Student: The target is an ABC-type transport auxiliary lipoprotein component domain-containing protein from Sulfurimonas sp.: MKIVLIFLTLFFSACTTIQPHVSEYRLAPNIQEQEYMAKQCRDKSLKVGQVFSSNTLMSQKMKYIQAEYQESVFTQSKWARTPNKAISDALVKSIRSSALFFNTSTYKSRTKADLLLEADVEKFIQYFKQENEKSYVEVVLTFNLLNTNNSKSLSHSTFTAKIDAGSLDAKGGVIALNLGLSRVLYETNIWLNGVCK

The starting nanobody, numbered sequentially, is: QVQLQESGGGLVQPGGSLRLSCAASGSTSSITFMGWYRQPPGKQREWVATIWPDGLKLYADSVKGRFAISRDNAKNTVYLQMNDLKPEDTAVYYCNAEARSPSSWGQGTQVTVSS

In silico complex, binder last:
Amino acid sequence: MKIVLIFLTLFFSACTTIQPHVSEYRLAPNIQEQEYMAKQCRDKSLKVGQVFSSNTLMSQKMKYIQAEYQESVFTQSKWARTPNKAISDALVKSIRSSALFFNTSTYKSRTKADLLLEADVEKFIQYFKQENEKSYVEVVLTFNLLNTNNSKSLSHSTFTAKIDAGSLDAKGGVIALNLGLSRVLYETNIWLNGVCK
Amino acid sequence: QVQLQESGGGLVQPGGSLRLSCAASGSTSSITFMGWYRQPPGKQREWVATIWPDGLKLYADSVKGRFAISRDNAKNTVYLQMNDLKPEDTAVYYCNAEARSPSSWGQGTQVTVSS
């Protein structure tokens, strides 16, 4: 009884890793080029503090909410920069364009300023509503303007934007978040103009 | 419920101009802002411009300096003045209105930029 040994040659196909398409999105809100009339702050320096935010906004992962108490992550979309840093930079740029202050510096500056602006990002997220097959975003920022020397609050305000997404995907959310951030930054300059009267 | 009626599309040569109109009717007091989107042939819908009742205007980078959005609050009508039109501006243009209820969209108006 001759046992025929069949030599099974294992062909290793090189495992080609198929890279999923991942879109990178930027926060690039529109900044209004508008000079404001208030003059009381023109001899004061302003520092914009690092924005306070949840850990969700310290990540390049794009999160969304589809069910109460549940956050999910887009698998094929990410932020080019963490939203907390992008929002902070946009805020500085927007306030500089207002010309309300002698200068406006970032939290990275070593110089002491006369005033400190604290900002909390309370909401910056996309929602999906399955019952309506709709998506929208919320942008909620709260501001506190302080005298740097005594930490006394001079004024505070909260601005909210709720904007329907033009498409049921991450791109629709990014457009809507940029519109919402643009609106909130505009309202912030109106508020600062009122304070500086 | 808000209803939107668009008008003003058509055929124009490169470098030409068109003015789109979007008249809102119905529950217009609930409108928080209005804007324009466009869908080029074979591409996804893209944002063009938005206007708030307090006069804030935002534009996509691709149309800044060529397009101007405006609003007649008395008529609840939003306009898009499109100047220096280019072949890449060819698209169906949609008006949109954000309200406390779901957003409303027009049926679209065709803009074709061709010699």
């Amino acid at each position: 009884m001759k046992i025929v040994l069949i030599f099974l040659t294992l062909f290793f196909s090189a495992c080609t890793t198929i890279q999923p398409h991942v879109s990178e999105y930027r926060l690039a809100p529109n900044i209004q080029e508008q000079e404001y009339m208030a003059k009381q702050c023109r001899d004061k320096s302003l520092k914009v503090g690092q924005v306070f935010s949840s850990n969700t906004l310290m990540s390049q992962k794009m999160k969304y909410i589809q069910a109460e108490y549940q956050e999910s992550v887009f698998t094929q979309s990410k932020w080019a920069r963490t939203p907390n840093k992008a929002i902070s930079d946009a805020l500085v740029k927007s306030i500089r364009s207002s010309a309300l202050f002698f200068n406006t510096s970032t939290y990275k500056s070593r110089t002491k300023a006369d005033l400190l602006l604290e900002a909390d990002v309370e909401k910056f997220i996309q929602y999906f509503k399955q019952e309506n097959e709709k998506s929208y975003v919320e942008v909620v920022l709260t501001f506190n303007l302080l005298n740097t020397n005594n930490s006394k609050s001079l004024s505070h305000s909260t601005f909210t934007a709720k904007i329907d997404a033009g498409s049921l995907d991450a791109k629709g959310g990014v457009i809507a978040l940029n519109l919402g951030l643009s609106r909130v930054l505009y309202e912030t300059n109106i508020w600062l103009n009122g304070v500086c009267k | 419920q808000v209803q939107l009626q668009e008008s003003g599309g058509g055929l124009v040569q490169p470098g030409g101009s068109l003015r789109l109109s979007c008249a809102a009717s119905g529950s217009t007091s609930s409108i928080t802002f209005m804007g324009w989107y466009r869908q080029p042939p074979g591409k996804q819908r893209e944002w063009v411009a938005t206007i708030w009742p307090d006069g804030l205007k935002l534009y996509a980078d691709s149309v800044k300096g060529r397009f101007a959005i405006s609003r007649d609050n008395a008529k609840n009508t939003v306009y898009l003045q499109m100047n220096d039109l280019k072949p890449e501006d060819t698209a169906v243009y949609y008006c949109n209105a954000e309200a406390r209820s779901p957003s409303s969209w027009g049926q679209g108006t065709q803009v074709t930029v061709s010699s």

All structures and binding outcomes here are computed, not measured.

In CDR2, the binder's L56 rests against the target's Q32, R183 and Y186. What does L56V do?

Tutor: It is predicted to weaken binding greatly, and no reliable complex emerges. Valine is shorter and may not reach those residues.

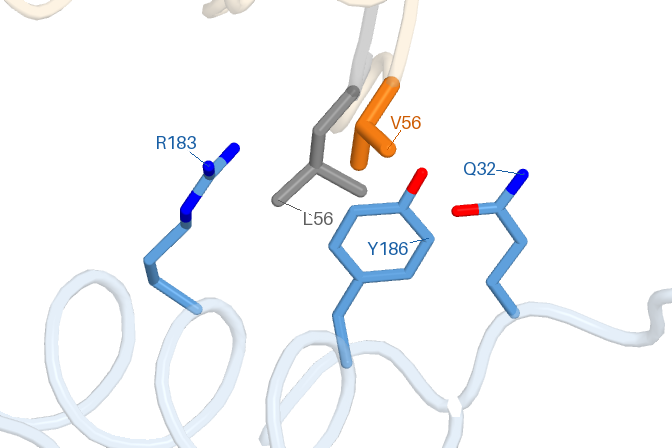
L56V near target Q32, R183 and Y186, with the old side chain gray, the new one orange and the target's residues blue. Throughout, dashed lines are the polar contacts of just the one model drawn; the discussion ignores those that don't recur across predictions.

Student: W52, also in CDR2, lies against target R183. What about W52E?

Tutor: Predicted affinity decreases sharply, with no trustworthy pose. Glutamate could pair with arginine, but probably cannot replace the broad indole surface.

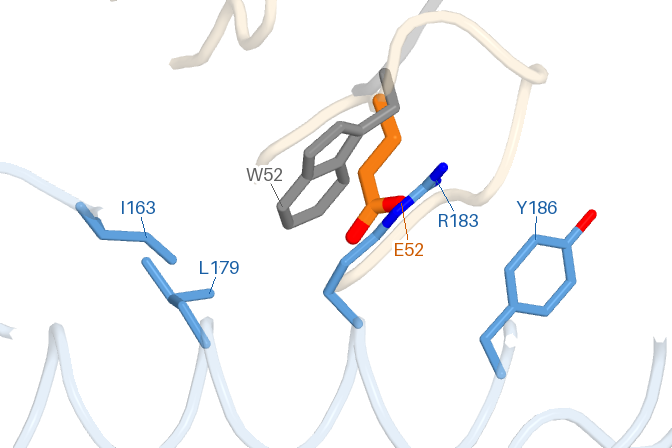
W52E laid onto the parent's pose, near target I163, L179, R183 and Y186.

Student: CDR2's L58 contacts target N30, L179 and S182. And L58W?

Tutor: The modelled interaction gets much weaker, and the binder's placement is uncertain. Tryptophan may be too bulky here.

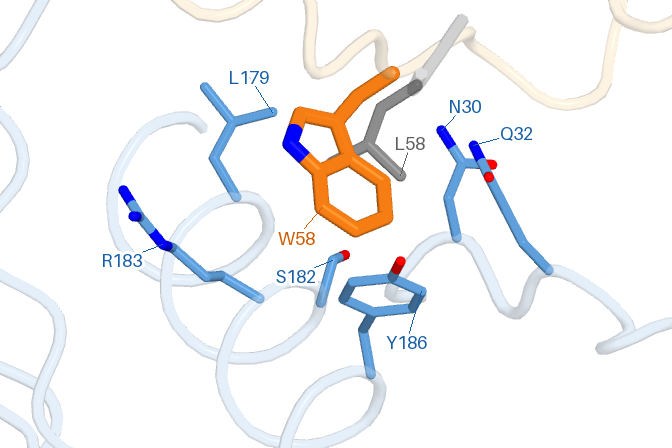
L58W near target N30, L179 and S182.

Student: Back at L56, beside target Q32, R183 and Y186, how does L56Y fare?

Tutor: It is expected to reduce affinity substantially. The tyrosine meets S182, R183 and Y186 and hydrogen-bonds to S182's backbone, but CDR3 loses contacts with target D164 and K134. Accommodating the ring may pull the binder away there.

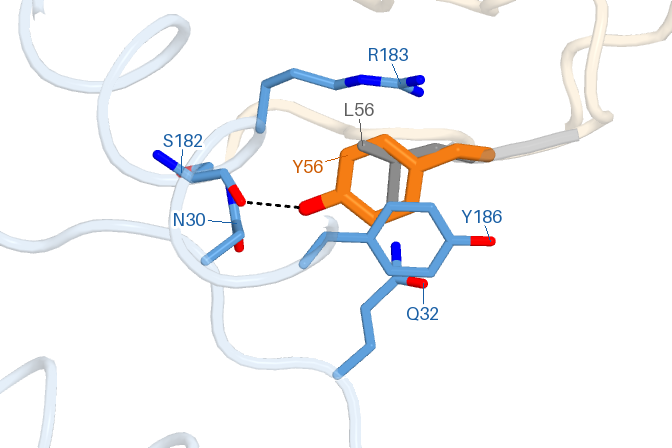
L56Y near target S182, R183 and Y186.

Student: CDR2's D54 forms a salt bridge with target R183. What happens with D54N?

Tutor: This is predicted to be very damaging, leaving no credible pose. Asparagine is similar in size but neutral, which suggests that the charge matters.

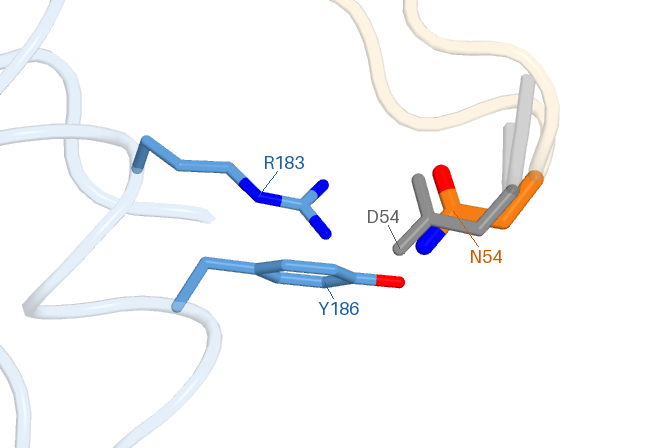
D54N laid onto the parent's pose, near target R183 and Y186.

Student: In CDR3, S103 sits against target D164, hydrogen-bonding through both backbone and side chain. What about S103E?

Tutor: Predicted affinity decreases. Glutamate still touches D164, but the hydrogen bonds disappear and two negative charges meet, a likely cause. The binder's contacts with Q32 and K134 also go.

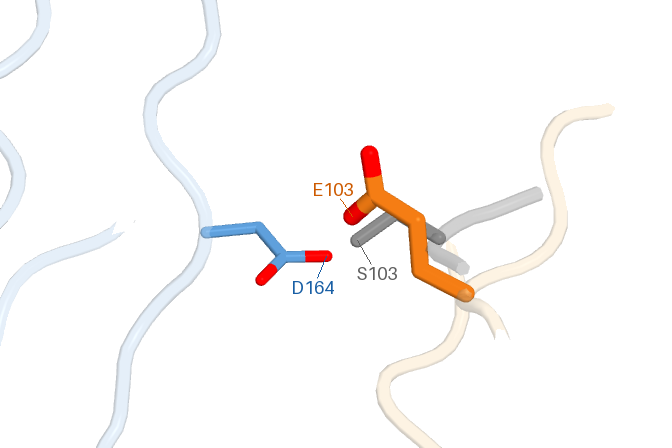
S103E beside target D164.

Student: T50 in CDR2 only grazes target L179. How does T50K do?

Tutor: It is predicted to weaken binding severely, with no dependable pose. A long, charged side chain probably fits poorly beside that hydrophobic residue.

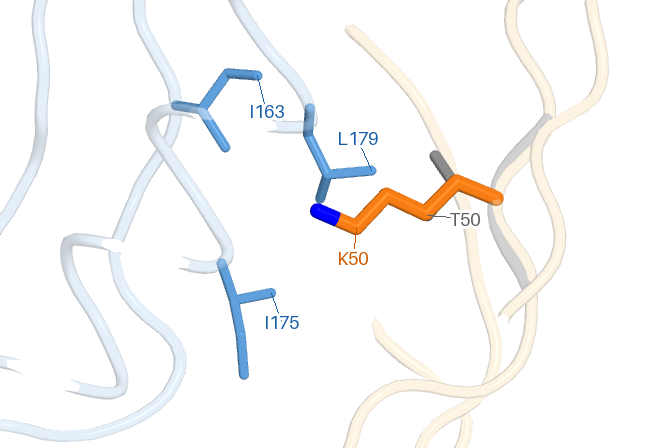
T50K laid onto the parent's pose, near target I163, I175 and L179.

Student: What if L56, against target Q32, R183 and Y186, is changed by L56Q?

Tutor: The modelled interaction gets far weaker. The binder shifts, with glutamine hydrogen-bonding to target N30 and the backbone of I31. Binder T32 and F33 now reach R183, but D54's salt bridge and L58's contacts with L179 and S182 are lost. Leucine may help hold the original arrangement.

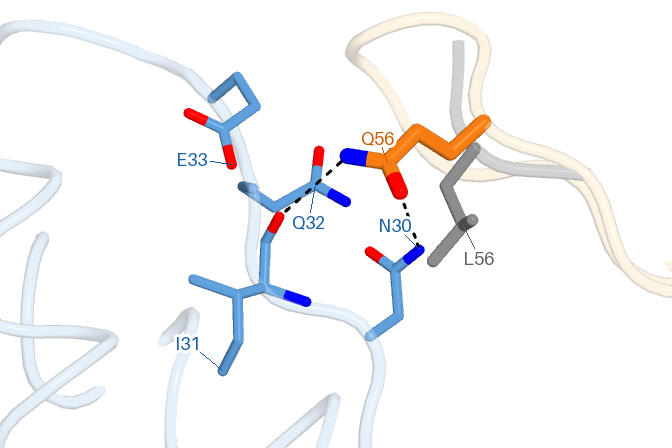
L56Q near target N30, I31 and Q32, with the old binder laid onto the new pose.

Student: F33 in CDR1 leans on target I163. What does F33Y do?

Tutor: It is predicted to strengthen binding, and this design becomes the parent sequence. The ring stays on I163 and adds a hydrogen bond to D164's backbone. That may help, although CDR3 gives up some contacts with D164 and K134.

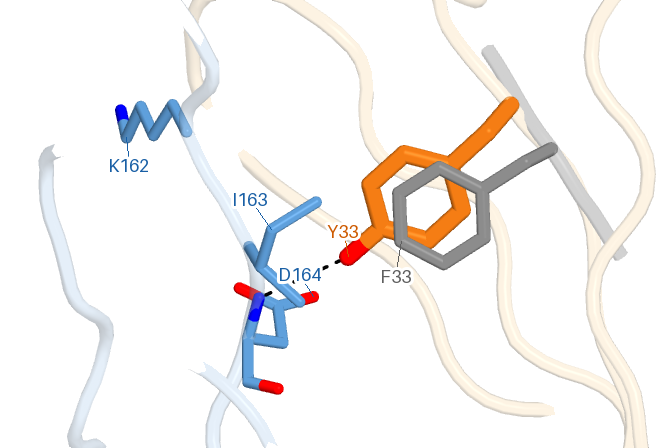
F33Y near target K162, I163 and D164.

Student: With Y33 in place, what does L58W do where leucine meets target N30, L179 and S182?

Tutor: Again, predicted affinity decreases steeply. Tryptophan keeps those partners and adds R183, so the contacts alone don't explain it. Its bulk may make for a strained fit.

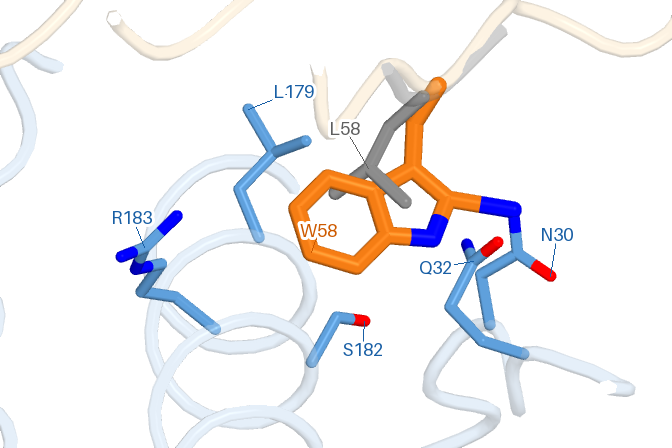
L58W near target N30, L179, S182 and R183.

Student: And W52F, at the tryptophan against target R183?

Tutor: That is expected to reduce affinity heavily, and no convincing complex forms. Being aromatic seems insufficient, so the indole's size or shape probably matters.

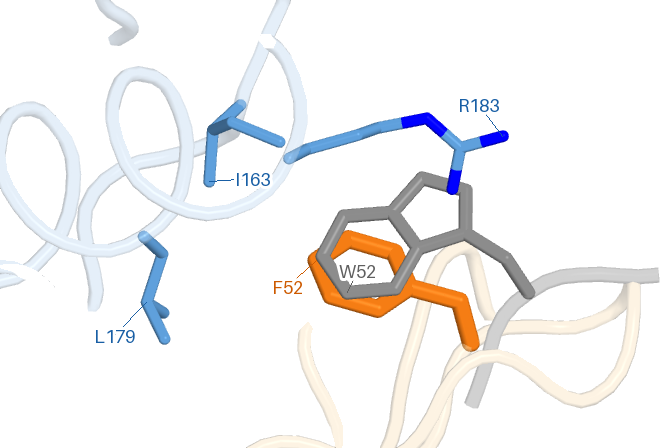
W52F near target I163, L179 and R183.

Student: N96, at the base of CDR3, hydrogen-bonds to target D164. What about N96H?

Tutor: It is predicted to be tolerated, with little change, so the parent sequence stays. Histidine keeps the hydrogen bond and rests against D164, while binder W105 leaves target G166. Either polar side chain seems able to serve.

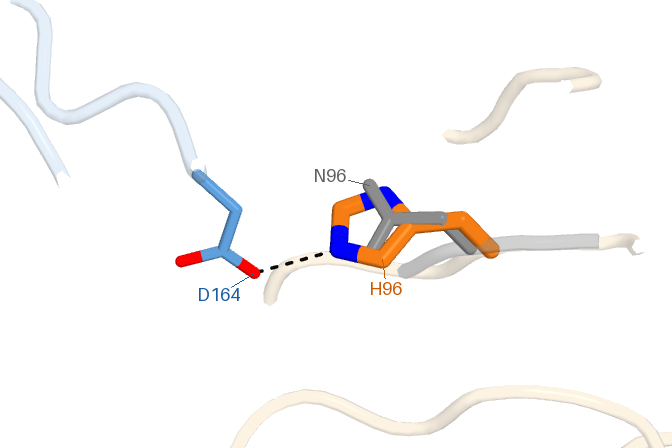
N96H beside target D164.

Student: How does W52K affect the position facing target R183?

Tutor: It is predicted to be highly damaging, and the pose is unresolved. As with glutamate and phenylalanine, losing the indole is the likely problem, and lysine may also repel R183.

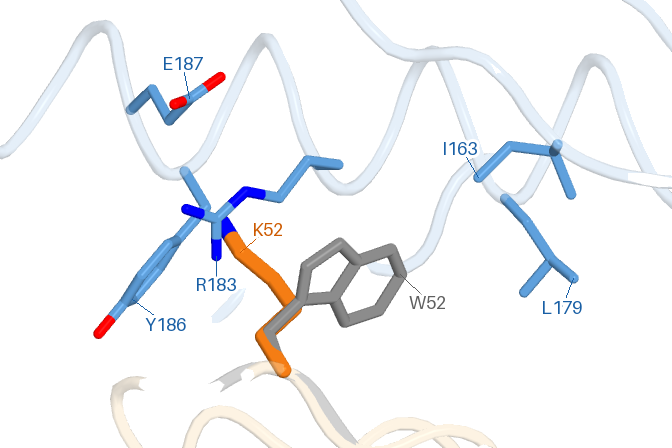
W52K laid onto the parent's pose, near target L179, R183 and E187.

Student: What about L56H, where leucine meets target Q32, R183 and Y186?

Tutor: The modelled interaction gets much weaker, without a reliable pose. Smaller, aromatic and polar replacements all fare poorly, suggesting that this spot suits leucine's particular shape and hydrophobicity.

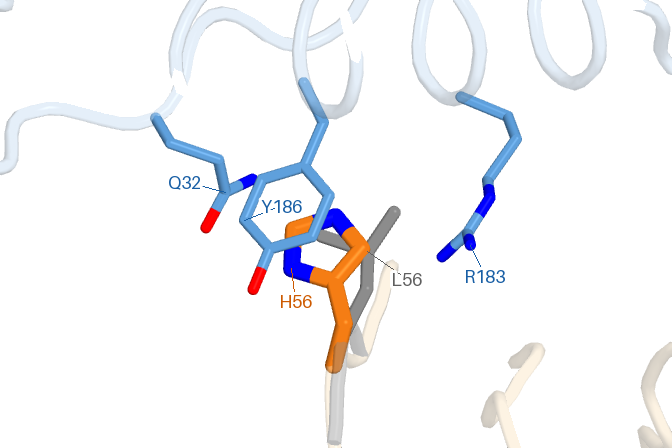
L56H laid onto the parent's pose, near target Q32, R183 and Y186.

Student: Y33 contacts target I163 and hydrogen-bonds to D164's backbone. What does Y33L do?

Tutor: Predicted affinity is essentially unchanged, and the parent sequence keeps tyrosine. Leucine only brushes I163, but binder E98 takes up both the I163 contact and the bond to D164's backbone, perhaps compensating. Binder Y59 regains a backbone hydrogen bond to target N30, while Q44 loses its bond to target D169. Tyrosine's hydroxyl thus appears dispensable.

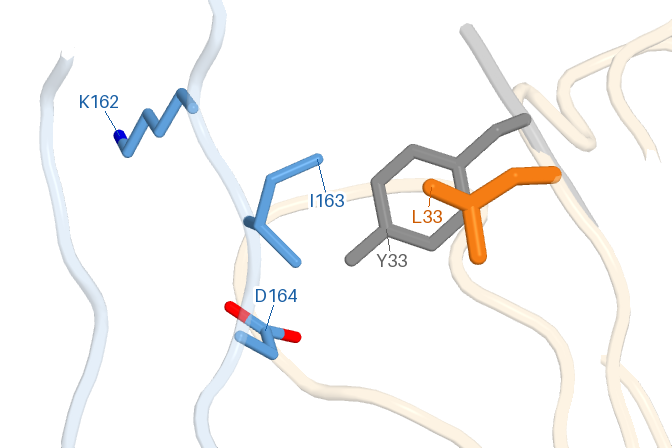
Y33L near target K162, I163 and D164.

Student: In the parent sequence, CDR3's E98 holds its negative charge near target D164. What about E98F?

Tutor: It is expected to enhance affinity, and the mutation is kept. Phenylalanine lies against K162 and D164, plausibly replacing repulsion with packing. Binder W52 gains contact with I163, S101 hydrogen-bonds to D164, and Y59 to N30, while the Q44 and W105 contacts with target D169 and G166 disappear.

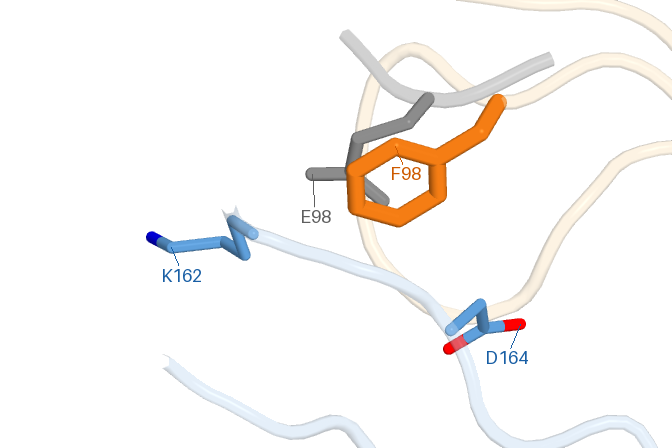
E98F near target K162 and D164.

Student: Which design is best overall?

Tutor: The one carrying F33Y/E98F, which is predicted to bind far more strongly than the start, with a confidently modelled interface: QVQLQESGGGLVQPGGSLRLSCAASGSTSSITYMGWYRQPPGKQREWVATIWPDGLKLYADSVKGRFAISRDNAKNTVYLQMNDLKPEDTAVYYCNAFARSPSSWGQGTQVTVSS

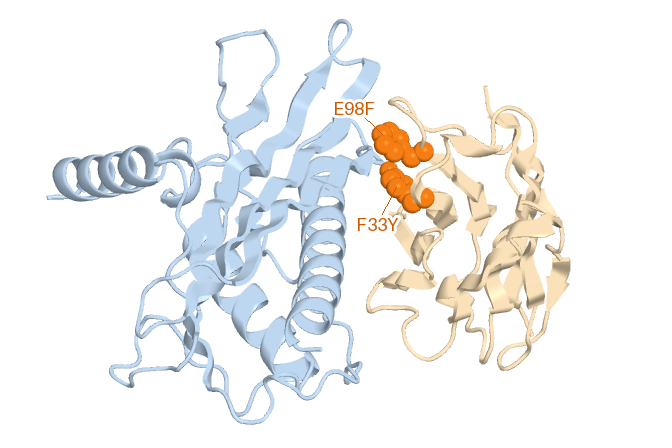
The final complex, with the target pale blue, the binder pale orange and the changed side chains as orange spheres.

Student: What does this target want from a binder?

Tutor: Against the target's helical surface, the predictions favor a closely fitted CDR2: tryptophan at 52 and a negative charge at 54 for R183, leucine at 56 for Q32, R183 and Y186, and leucine at 58 for N30, L179 and S182. Framework W47 covers I175 and L179, though no design varies it.

Along the target's strand from K162 to D164, they allow more variety: tyrosine or leucine at binder position 33 and asparagine or histidine at 96. They favor phenylalanine over glutamate at 98, and serine at 103 to hydrogen-bond with D164.

They disfavor acidic side chains near D164, lysine at 50, tryptophan at 58, neutralizing D54, and every replacement tried for W52 or L56, even those that make new hydrogen bonds.